Interviewer: The target is a WG repeat-containing protein from Flavobacteriia.

Target sequence: MKKYLLLLLLSVSLNGMAQEKNHYKKVFNYGEYKTDWALVQNITGTYGFINKEGKEVVPAIYLKIYPFETHKNKKYALIKNVAGAYGFIDENGQEAVKAIYWKKEEATQQLTMLTKK

Starting nanobody sequence: EVQLVESGGGLVQAGGSLRLSCAASGFTDSSEYEYWYRQAPGKQRVVVASIADDNDKAYSNSVKGRFTISRDNAKNTVYLQMNSLKPEDTAVYYCARIQRVGNTYIAHWGQGTQVTVSS

This is the structural model for those sequences.
């Protein structure tokens, strides 16, 4: 397969991938945040996670993702979005605390309320 | 072209009210998060109110009970109703919106509108 044929295929693939698949500036080591997940950085500099099948389990949309921590026997990760607001994602990658809080302490307080029994 | 334009600022006496508007144009998708920030002279910019796509709202402690954020999707406009204004509310107020574009989020910022509360 010649170089120019690969470039043509890459061009077509990139158009389709730009609409249907993510490509990353960096893929970090699996297991550093959560078993079977790798932190990824989008070309715009925002972070998310992929699983070992390469599927995006957390969209690469967060300015910062902190390590998972245990709250009442479940694990959550503090996130900061591109507007500078804090929230939390759960182990399924869903926002358990919506990113509408400005201080880490406010988002943490909300998480404590949701997990309190 | 995507734009956010704040309006409704001005000079008001303590105890008064103002309603700020943030008109958005050029957006094709619904926003997920919309915010009001303020920056007082010599201070860092801080967020005072926020609204999520499901109408969940949060307020800073300094404005709870006095400020109300709301959204009119038909006009693509977000409002900040400011009641019982205090001199400490004097600041430039900015709106911001997060827009989903494909698999990424982009933050858009307004130019700001001055609010001055006299004692």
């Amino acid at each position: 397969m010649k170089k120019y044929l690969l470039l043509l295929l890459l061009s077509v693939s990139l158009n389709g991938m730009a609409q249907e698949k993510n490509h990353y500036k960096k893929v970090f080591n699996y297991g550093e945040y959560k078993t079977d997940w790798a932190l990824v950085q989008n070309i715009t500099g925002t972070y998310g996670f992929i699983n070992k099948e390469g599927k995006e389990v957390v969209p690469a949309i967060y300015l910062k993702i902190y390590p998972f921590e245990t709250h009442k026997n479940k694990k959550y990760a503090l996130i900061k979005n591109v507007a500078g607001a804090y929230g939390f994602i759960d182990e399924n990658g869903q926002e358990a605390v919506k990113a509408i809080y400005w201080k880490k302490e406010e988002a943490t307080q909300q998480l404590t309320m949701l997990t309190k029994k | 072209e995507v734009q956010l334009v704040e309006s409704g600022g001005g000079l008001v006496q303590a105890g008064g009210s103002l309603r700020l508007s943030c008109a958005a144009s050029g957006f094709t998708d619904s926003s997920e998060y919309e915010y009001w920030y303020r920056q007082a002279p010599g201070k860092q910019r801080v967020v005072v109110a926020s609204i999520a796509d499901d109408n969940d709202k949060a307020y800073s402690n300094s404005v709870k009970g006095r400020f109300t954020i709301s959204r009119d999707n038909a006009k693509n406009t977000v409002y900040l109703q400011m009641n019982s204004l205090k001199p400490e509310d004097t600041a430039v107020y900015y709106c911001a919106r997060i827009q989903r574009v494909g698999n990424t989020y982009i933050a858009h910022w307004g130019q700001g509108t001055q609010v001055t509360v006299s004692s």

Designer: Every structure and binding effect discussed here is computed, and none is measured.

Interviewer: Numbering sequentially along each chain, what do the binder substitutions D56F and I98K do?

Designer: They give a poorer predicted binder, so the starting design remains the parent. Binder I98, in CDR3, rests against target N81, V82 and A83, while D56, in CDR2, grazes target K98 and I100. The mutant has no reliable pose. Lysine may be ill suited to that largely nonpolar patch, though F56 could share the blame.

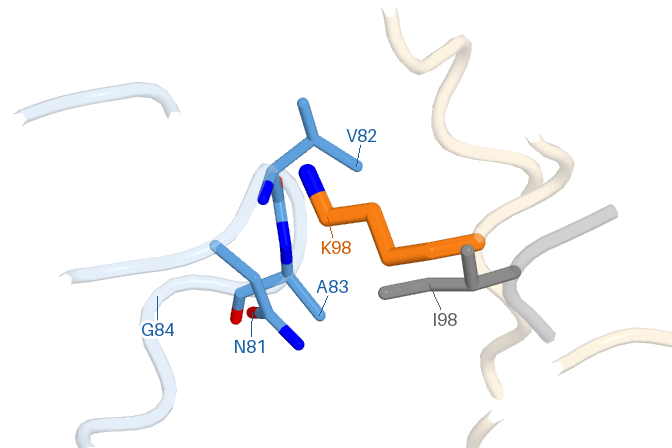
I98K on the parent's pose near target N81, V82 and A83, with the old side chain gray, the new one orange and target residues blue. Here and below, any dashes link polar atoms that lie close in one sampled model; only those that persist from model to model count as bonds in the text.

Interviewer: What about S50T with T104Y?

Designer: By the model, this mutant is less likely to bind, and it is dropped. Binder S50, in CDR2, hydrogen-bonds to the backbone of target I100, and T104, in CDR3, brushes target N42, T44 and I61. Both substitutions add bulk, but without a dependable mutant structure I cannot say whether either causes crowding.

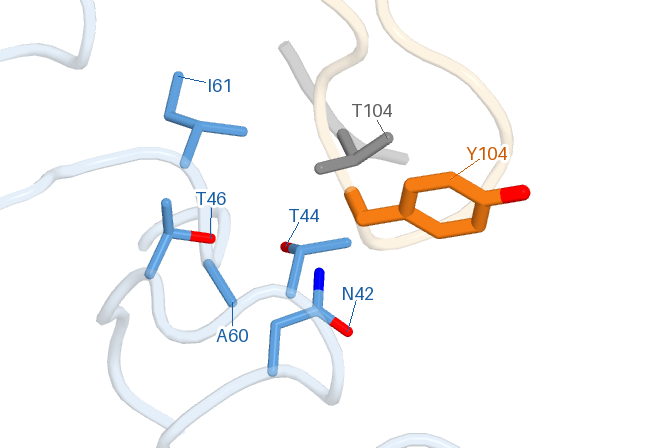
T104Y beside target N42, T44 and I61.

Interviewer: How do Y33E and A58V fare?

Designer: Predicted binding is poorer, and the parent stays. Binder Y33, in CDR1, hydrogen-bonds to target E95 and lies against K98, A99 and I100. Binder A58, in CDR2, touches target I100 and Y101. The mutant's placement is uncertain, but glutamate removes the ring and would bring a negative charge near E95, both plausible costs.

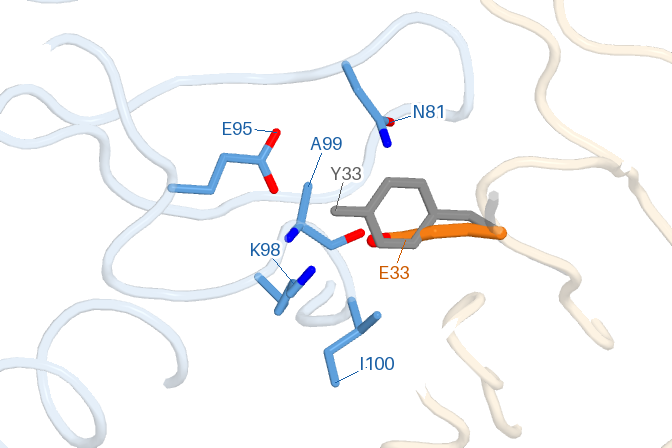
Y33E on the parent's pose, with target E95, K98, A99 and I100.

Interviewer: And Y35W with S50M?

Designer: The model rates it less likely to bind, so neither is kept. Binder Y35, in CDR1, covers target A83 and A85 and hydrogen-bonds to N81 and the A99 backbone. Both substitutions replace a hydrogen-bonding hydroxyl group with greater bulk, which may be why no clear pose emerges.

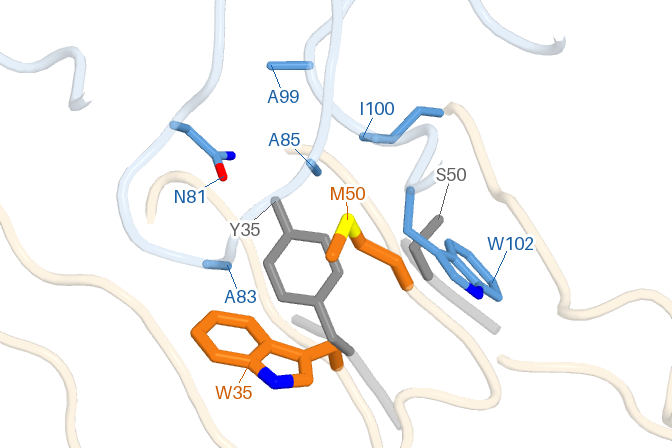
Y35W and S50M among target N81, A83, A85, A99, I100 and W102.

Interviewer: What happens with D56S and A107L?

Designer: This is a far better predicted binder, and it becomes the parent. In CDR3, A107 touches target V82, whereas L107 reaches A83 in the same loop. Binder S56 still only grazes target I100. Elsewhere, binder D54 gains contact with target K98, and binder Y105 with target V82. Leucine may cover the nonpolar loop more fully, but its effect cannot be separated from that of removing the aspartate.

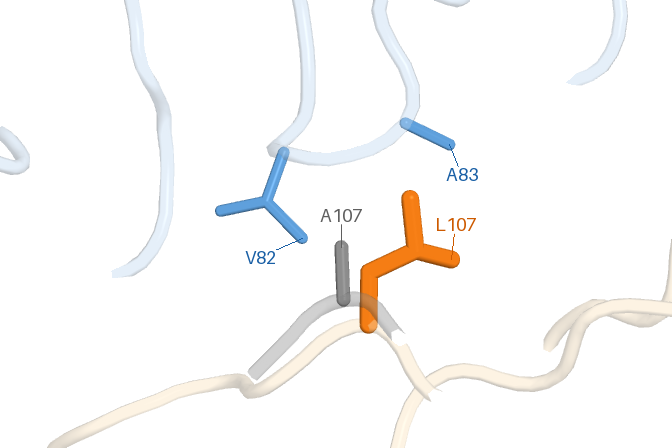
A107L next to target V82 and A83.

Interviewer: Where do A52S and I98E lead?

Designer: To a mutant far less likely to bind, by the model, and both are set aside. Binder residue 52, in CDR2, contacts target K98 and I100 as either alanine or serine. Binder E98 keeps the isoleucine's contact with target V82 and adds a hydrogen bond to N81. I suspect that bond cannot repay the cost of drawing a charge out of water against valine.

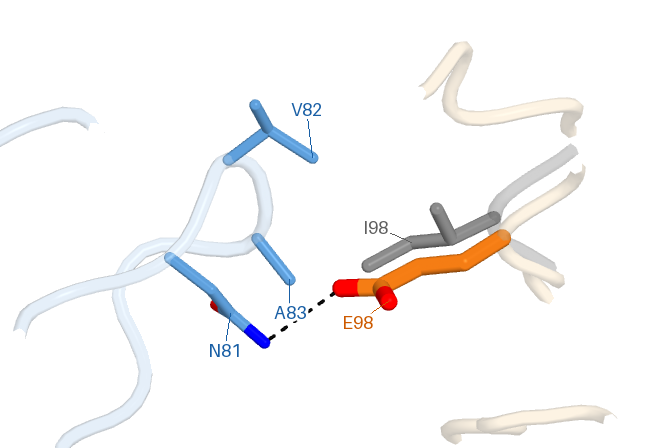
I98E with target N81, V82 and A83.

Interviewer: What is the result of S50Y and A52Y?

Designer: A much poorer predicted binder, which leaves the parent in place. Binder S50 and A52 are small residues lying directly against target I100, with the serine bonded to its backbone. Two aromatic rings probably overfill that space, although the model offers no trustworthy pose to check.

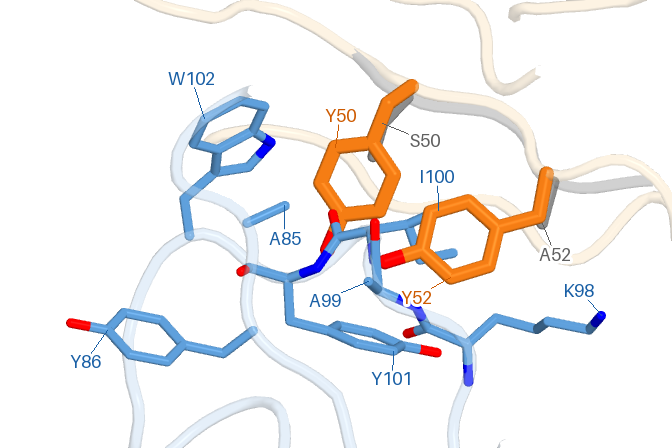
S50Y and A52Y on the parent's pose, near target K98, I100 and W102.

Interviewer: How about I98L with L107W?

Designer: The mutant is less likely to bind, by the model, and is not kept. In the parent, I98 and L107 meet target V82 and A83 respectively. The mutant sits differently: L98 touches target P59, while W107 contacts target N22 and I61, hydrogen-bonding to E56 and, through its own backbone, to N22. These new contacts apparently do not make up for the old arrangement.

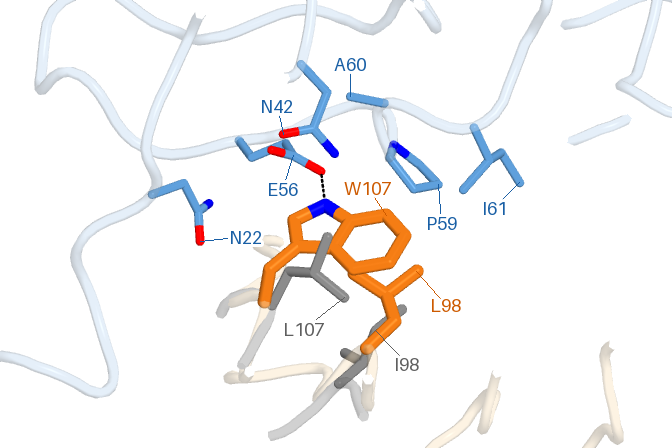
L107W and I98L near target N22, E56, P59 and I61, with the parent laid onto the mutant's pose.

Interviewer: What do S56R and L107M give?

Designer: A far poorer predicted binder, so S56 and L107 stay. They respectively skim target I100 and rest on target A83, and their replacements cannot be placed reliably. Arginine might be repelled by nearby target K98, and flexible methionine might fit less snugly than leucine.

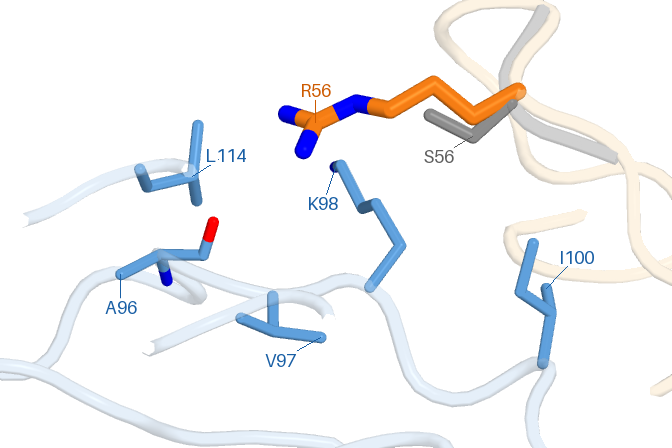
S56R on the parent's pose, with target V97, K98 and I100.

Interviewer: And S50I together with A52S?

Designer: The model finds this more likely to bind, and both enter the parent. Binder I50 gives up serine's hydrogen bond to the target I100 backbone and lies against target A83 and W102. Binder S52 keeps its contact with target K98 but eases off I100.

The pose shifts too. Binder E32 meets target I61, and binder Y35 loses its bond to target N81. Binder Y33 leaves target K98 and I100, settling against E95 and bonding to the A99 backbone. Nonpolar contact with W102 may outweigh the lost bonds, though S50I is not isolated. A52S also appears with I98E, which now makes that glutamate the likelier cause of the earlier drop.

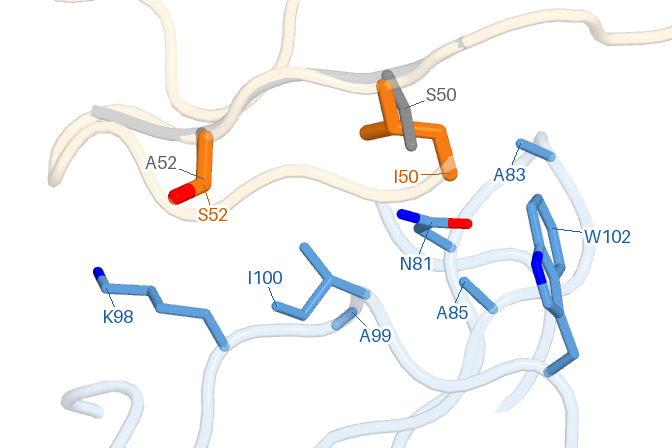
S50I and A52S near target A83, K98, I100 and W102, with the parent laid onto the mutant's pose.

Interviewer: What comes of Y33H and D53E?

Designer: Binding becomes far less likely in the model, and the parent stands. Binder Y33 bonds to target E95 and the A99 backbone, while D53, in CDR2, forms a salt bridge with target K98. No convincing mutant pose appears. Histidine is still aromatic and glutamate still acidic, so exact reach may matter at one or both sites.

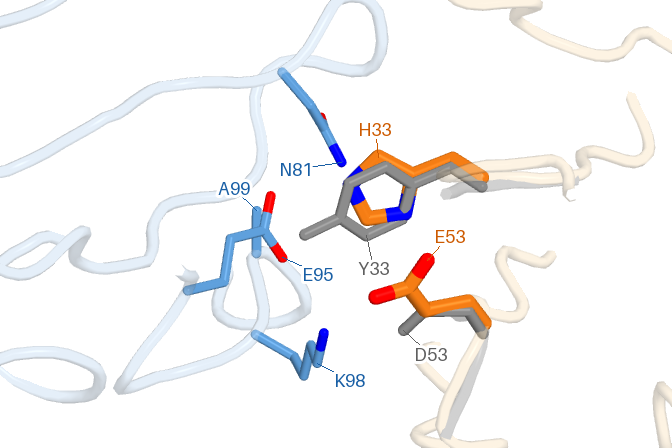
Y33H and D53E on the parent's pose, beside target E95, K98 and A99.

Interviewer: How does Y35I with D54Y compare?

Designer: It is a much poorer predicted binder and is discarded. Binder Y35 now lies over target V82 and A83, and D54, in CDR2, against target K98. The new contacts are unresolved. Isoleucine may not span the loop as the ring does, and Y54 removes a negative charge beside the lysine.

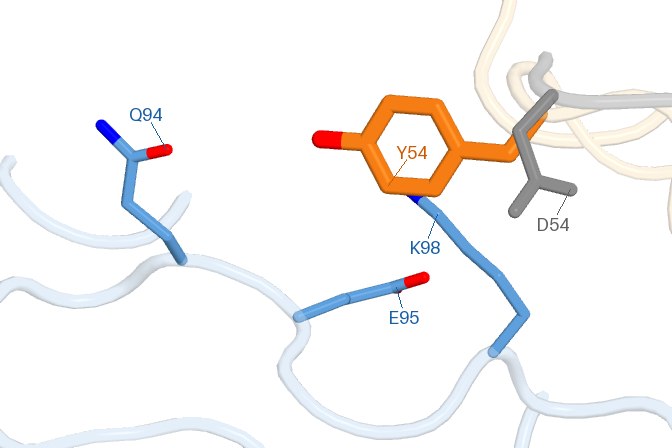
D54Y on the parent's pose, with target Q94, E95 and K98.

Interviewer: What about S31A and K57T?

Designer: They make a better predicted binder and are both carried forward. Binder residue 31, in CDR1, has no consistent target contact before or after. Residue 57, in CDR2, only brushes target I100 as either lysine or threonine. The contacts do not explain this gain.

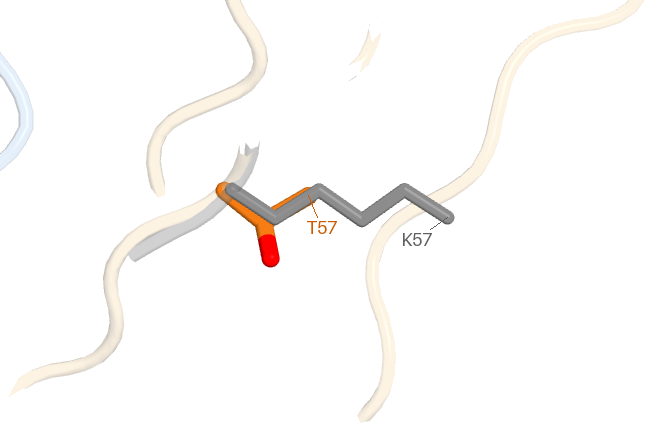
K57T, with no target residue close enough to be drawn.

Interviewer: What is the effect of I98L with T104P?

Designer: By the model it is less likely to bind, so the parent is unchanged. Binder I98 touches target I61 and V82, but L98 keeps only I61. Binder P104 stays against target I43 but lacks threonine's hydrogen bond to N42. Binder Y105 also loses its hold on target E56, and binder L107 on target V82. Altered branching at 98 or proline's rigid backbone may disturb CDR3 more widely.

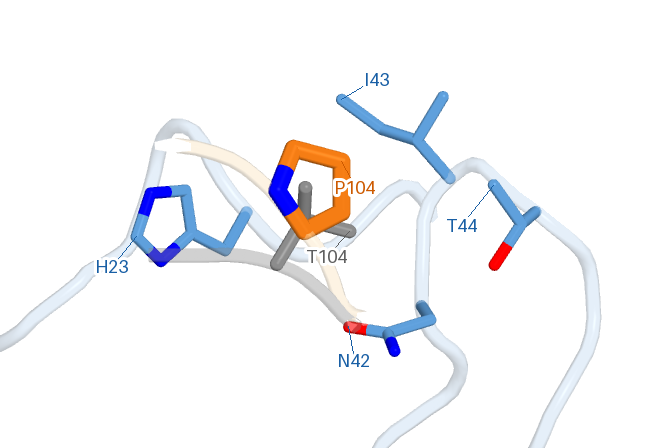
T104P beside target H23, N42, I43 and T44.

Interviewer: And Y33M plus I106R?

Designer: Predicted binding is far poorer, and neither is retained. Methionine lacks the hydroxyl that binder Y33 offers target E95 and the A99 backbone. Binder I106, in CDR3, only grazes target T44, so I suspect the lost tyrosine more, but with no settled pose the arginine cannot be cleared.

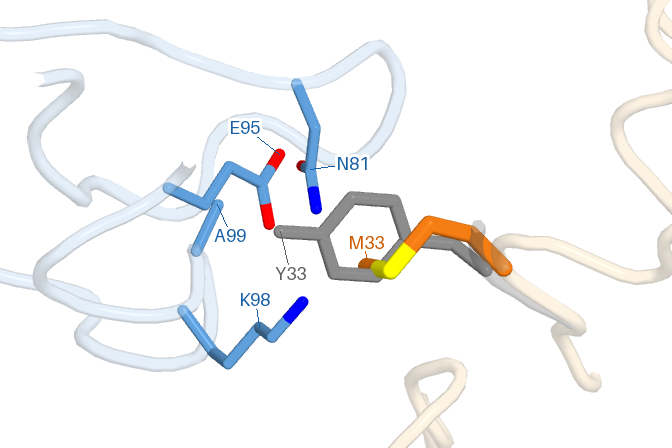
Y33M on the parent's pose, near target E95, K98 and A99.

Interviewer: How do D53P and T104R turn out?

Designer: The mutant is far less likely to bind, by the model, and is dropped. Proline cannot reproduce the salt bridge from binder D53 to target K98. Arginine is much longer than binder T104, which bonds to target N42 and touches I43. Either change could explain why the model cannot place this binder securely.

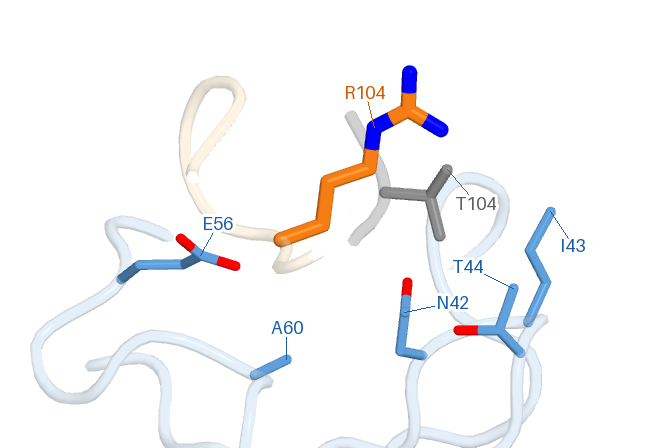
T104R on the parent's pose, with target N42, I43 and T44.

Interviewer: What do Y35Q and N103D do?

Designer: They yield a much poorer predicted binder, so the parent holds. Glutamine takes away the ring that binder Y35 sets against target V82 and A83. Binder N103, in CDR3, touches and hydrogen-bonds to H23 on a target helix. Aspartate has a similar shape but adds charge and loses the amide's donor group. The pose is uncertain, so either cause remains possible.

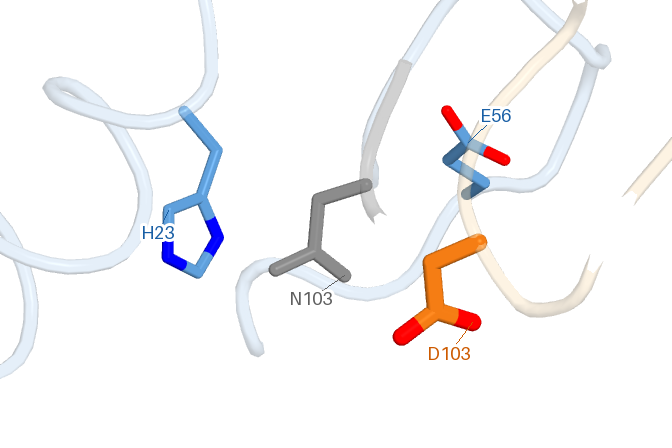
N103D on the parent's pose, beside target H23 and E56.

Interviewer: What about D53Q with Y105L?

Designer: The model makes binding far less likely, and both are rejected. Binder Y105, in CDR3, lies along target E56, P59, A60 and I61, hydrogen-bonding to E56 and, through its backbone, to N42 and T44. No dependable mutant pose is found. Leucine would offer less surface and no hydroxyl, while Q53 lacks the charge that pairs with target K98.

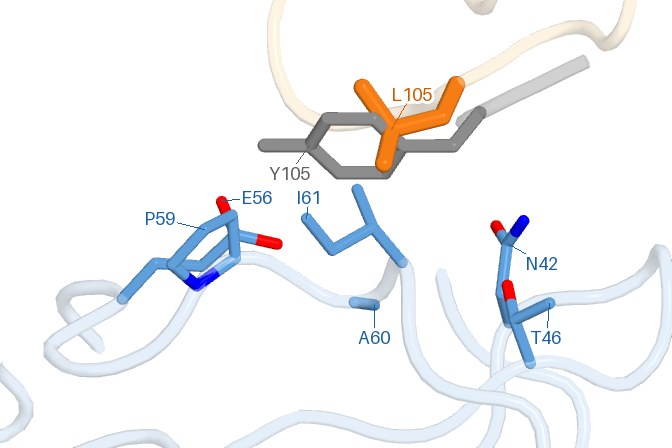
Y105L on the parent's pose, among target E56, P59, A60 and I61.

Interviewer: And I50S with S52D?

Designer: That is a far poorer predicted binder, and the parent is kept. Binder I50 contacts target A83 and W102, whereas S50 touches I100 and W102, bonding to W102 and the I100 backbone. Binder D52 presses against target K98 and I100, which S52 only skims.

The pose shifts, and some earlier contacts return: binder Y33 meets target K98 and I100, and binder Y35 bonds to target N81. However, Y33 loses its packing against target E95 and its bond to the A99 backbone, and binder E32 leaves target I61. Losing isoleucine's nonpolar surface or putting a charge against I100 may cost more than the added bonds return.

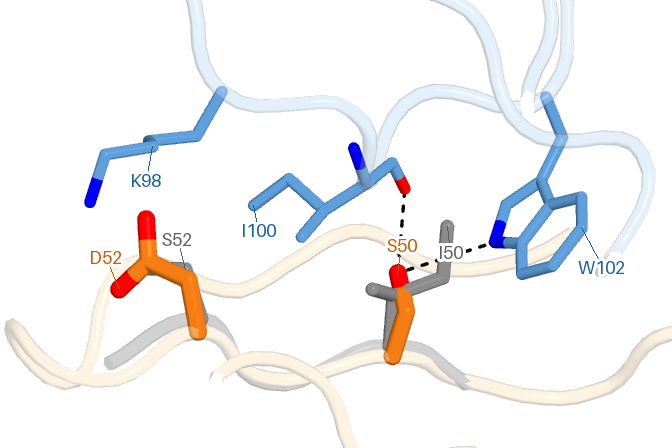
I50S and S52D near target K98, I100 and W102, with the parent laid onto the mutant's pose.

Interviewer: Which design comes out best overall?

Designer: The one carrying S31A, S50I, A52S, D56S, K57T and A107L. It is a far better predicted binder than the start, and its interface is modelled with confidence.

Final sequence: EVQLVESGGGLVQAGGSLRLSCAASGFTDSAEYEYWYRQAPGKQRVVVAIISDDNSTAYSNSVKGRFTISRDNAKNTVYLQMNSLKPEDTAVYYCARIQRVGNTYILHWGQGTQVTVSS

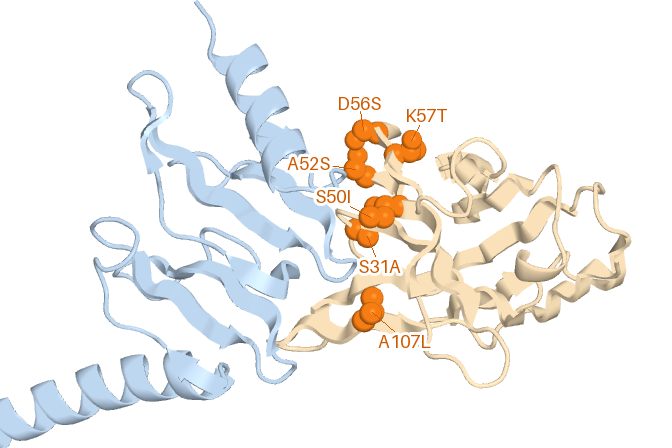
The whole final complex, with the target pale blue, the binder pale orange and side chains that differ from the start as orange spheres.

Interviewer: So what does this target want from a binder?

Designer: The predictions favor nonpolar cover for target V82, A83 and W102, supplied by binder Y35, I50, L107 and framework V47, with binder I98 spanning target I61 and V82. Around that patch they favor specific polar partners: tyrosine at binder 33 for target E95 and the A99 backbone, and aspartates at 53 and 54 beside target K98. In CDR3, N103 bonds to target H23, T104 bonds to target N42, R100 forms a salt bridge with target E56, and Y105 lays its ring along target P59 to I61. Small, neutral residues appear to suit binder 52, 56 and 57.

The predictions disfavor mutants with charge or leucine at binder 98, tyrosines at both 50 and 52, or replacements of Y33, Y35, D53, T104 or Y105. Because the substitutions come in pairs, each single-position preference is an inference. Taken together, they favor preserving the nonpolar fit over adding hydrogen bonds at its expense.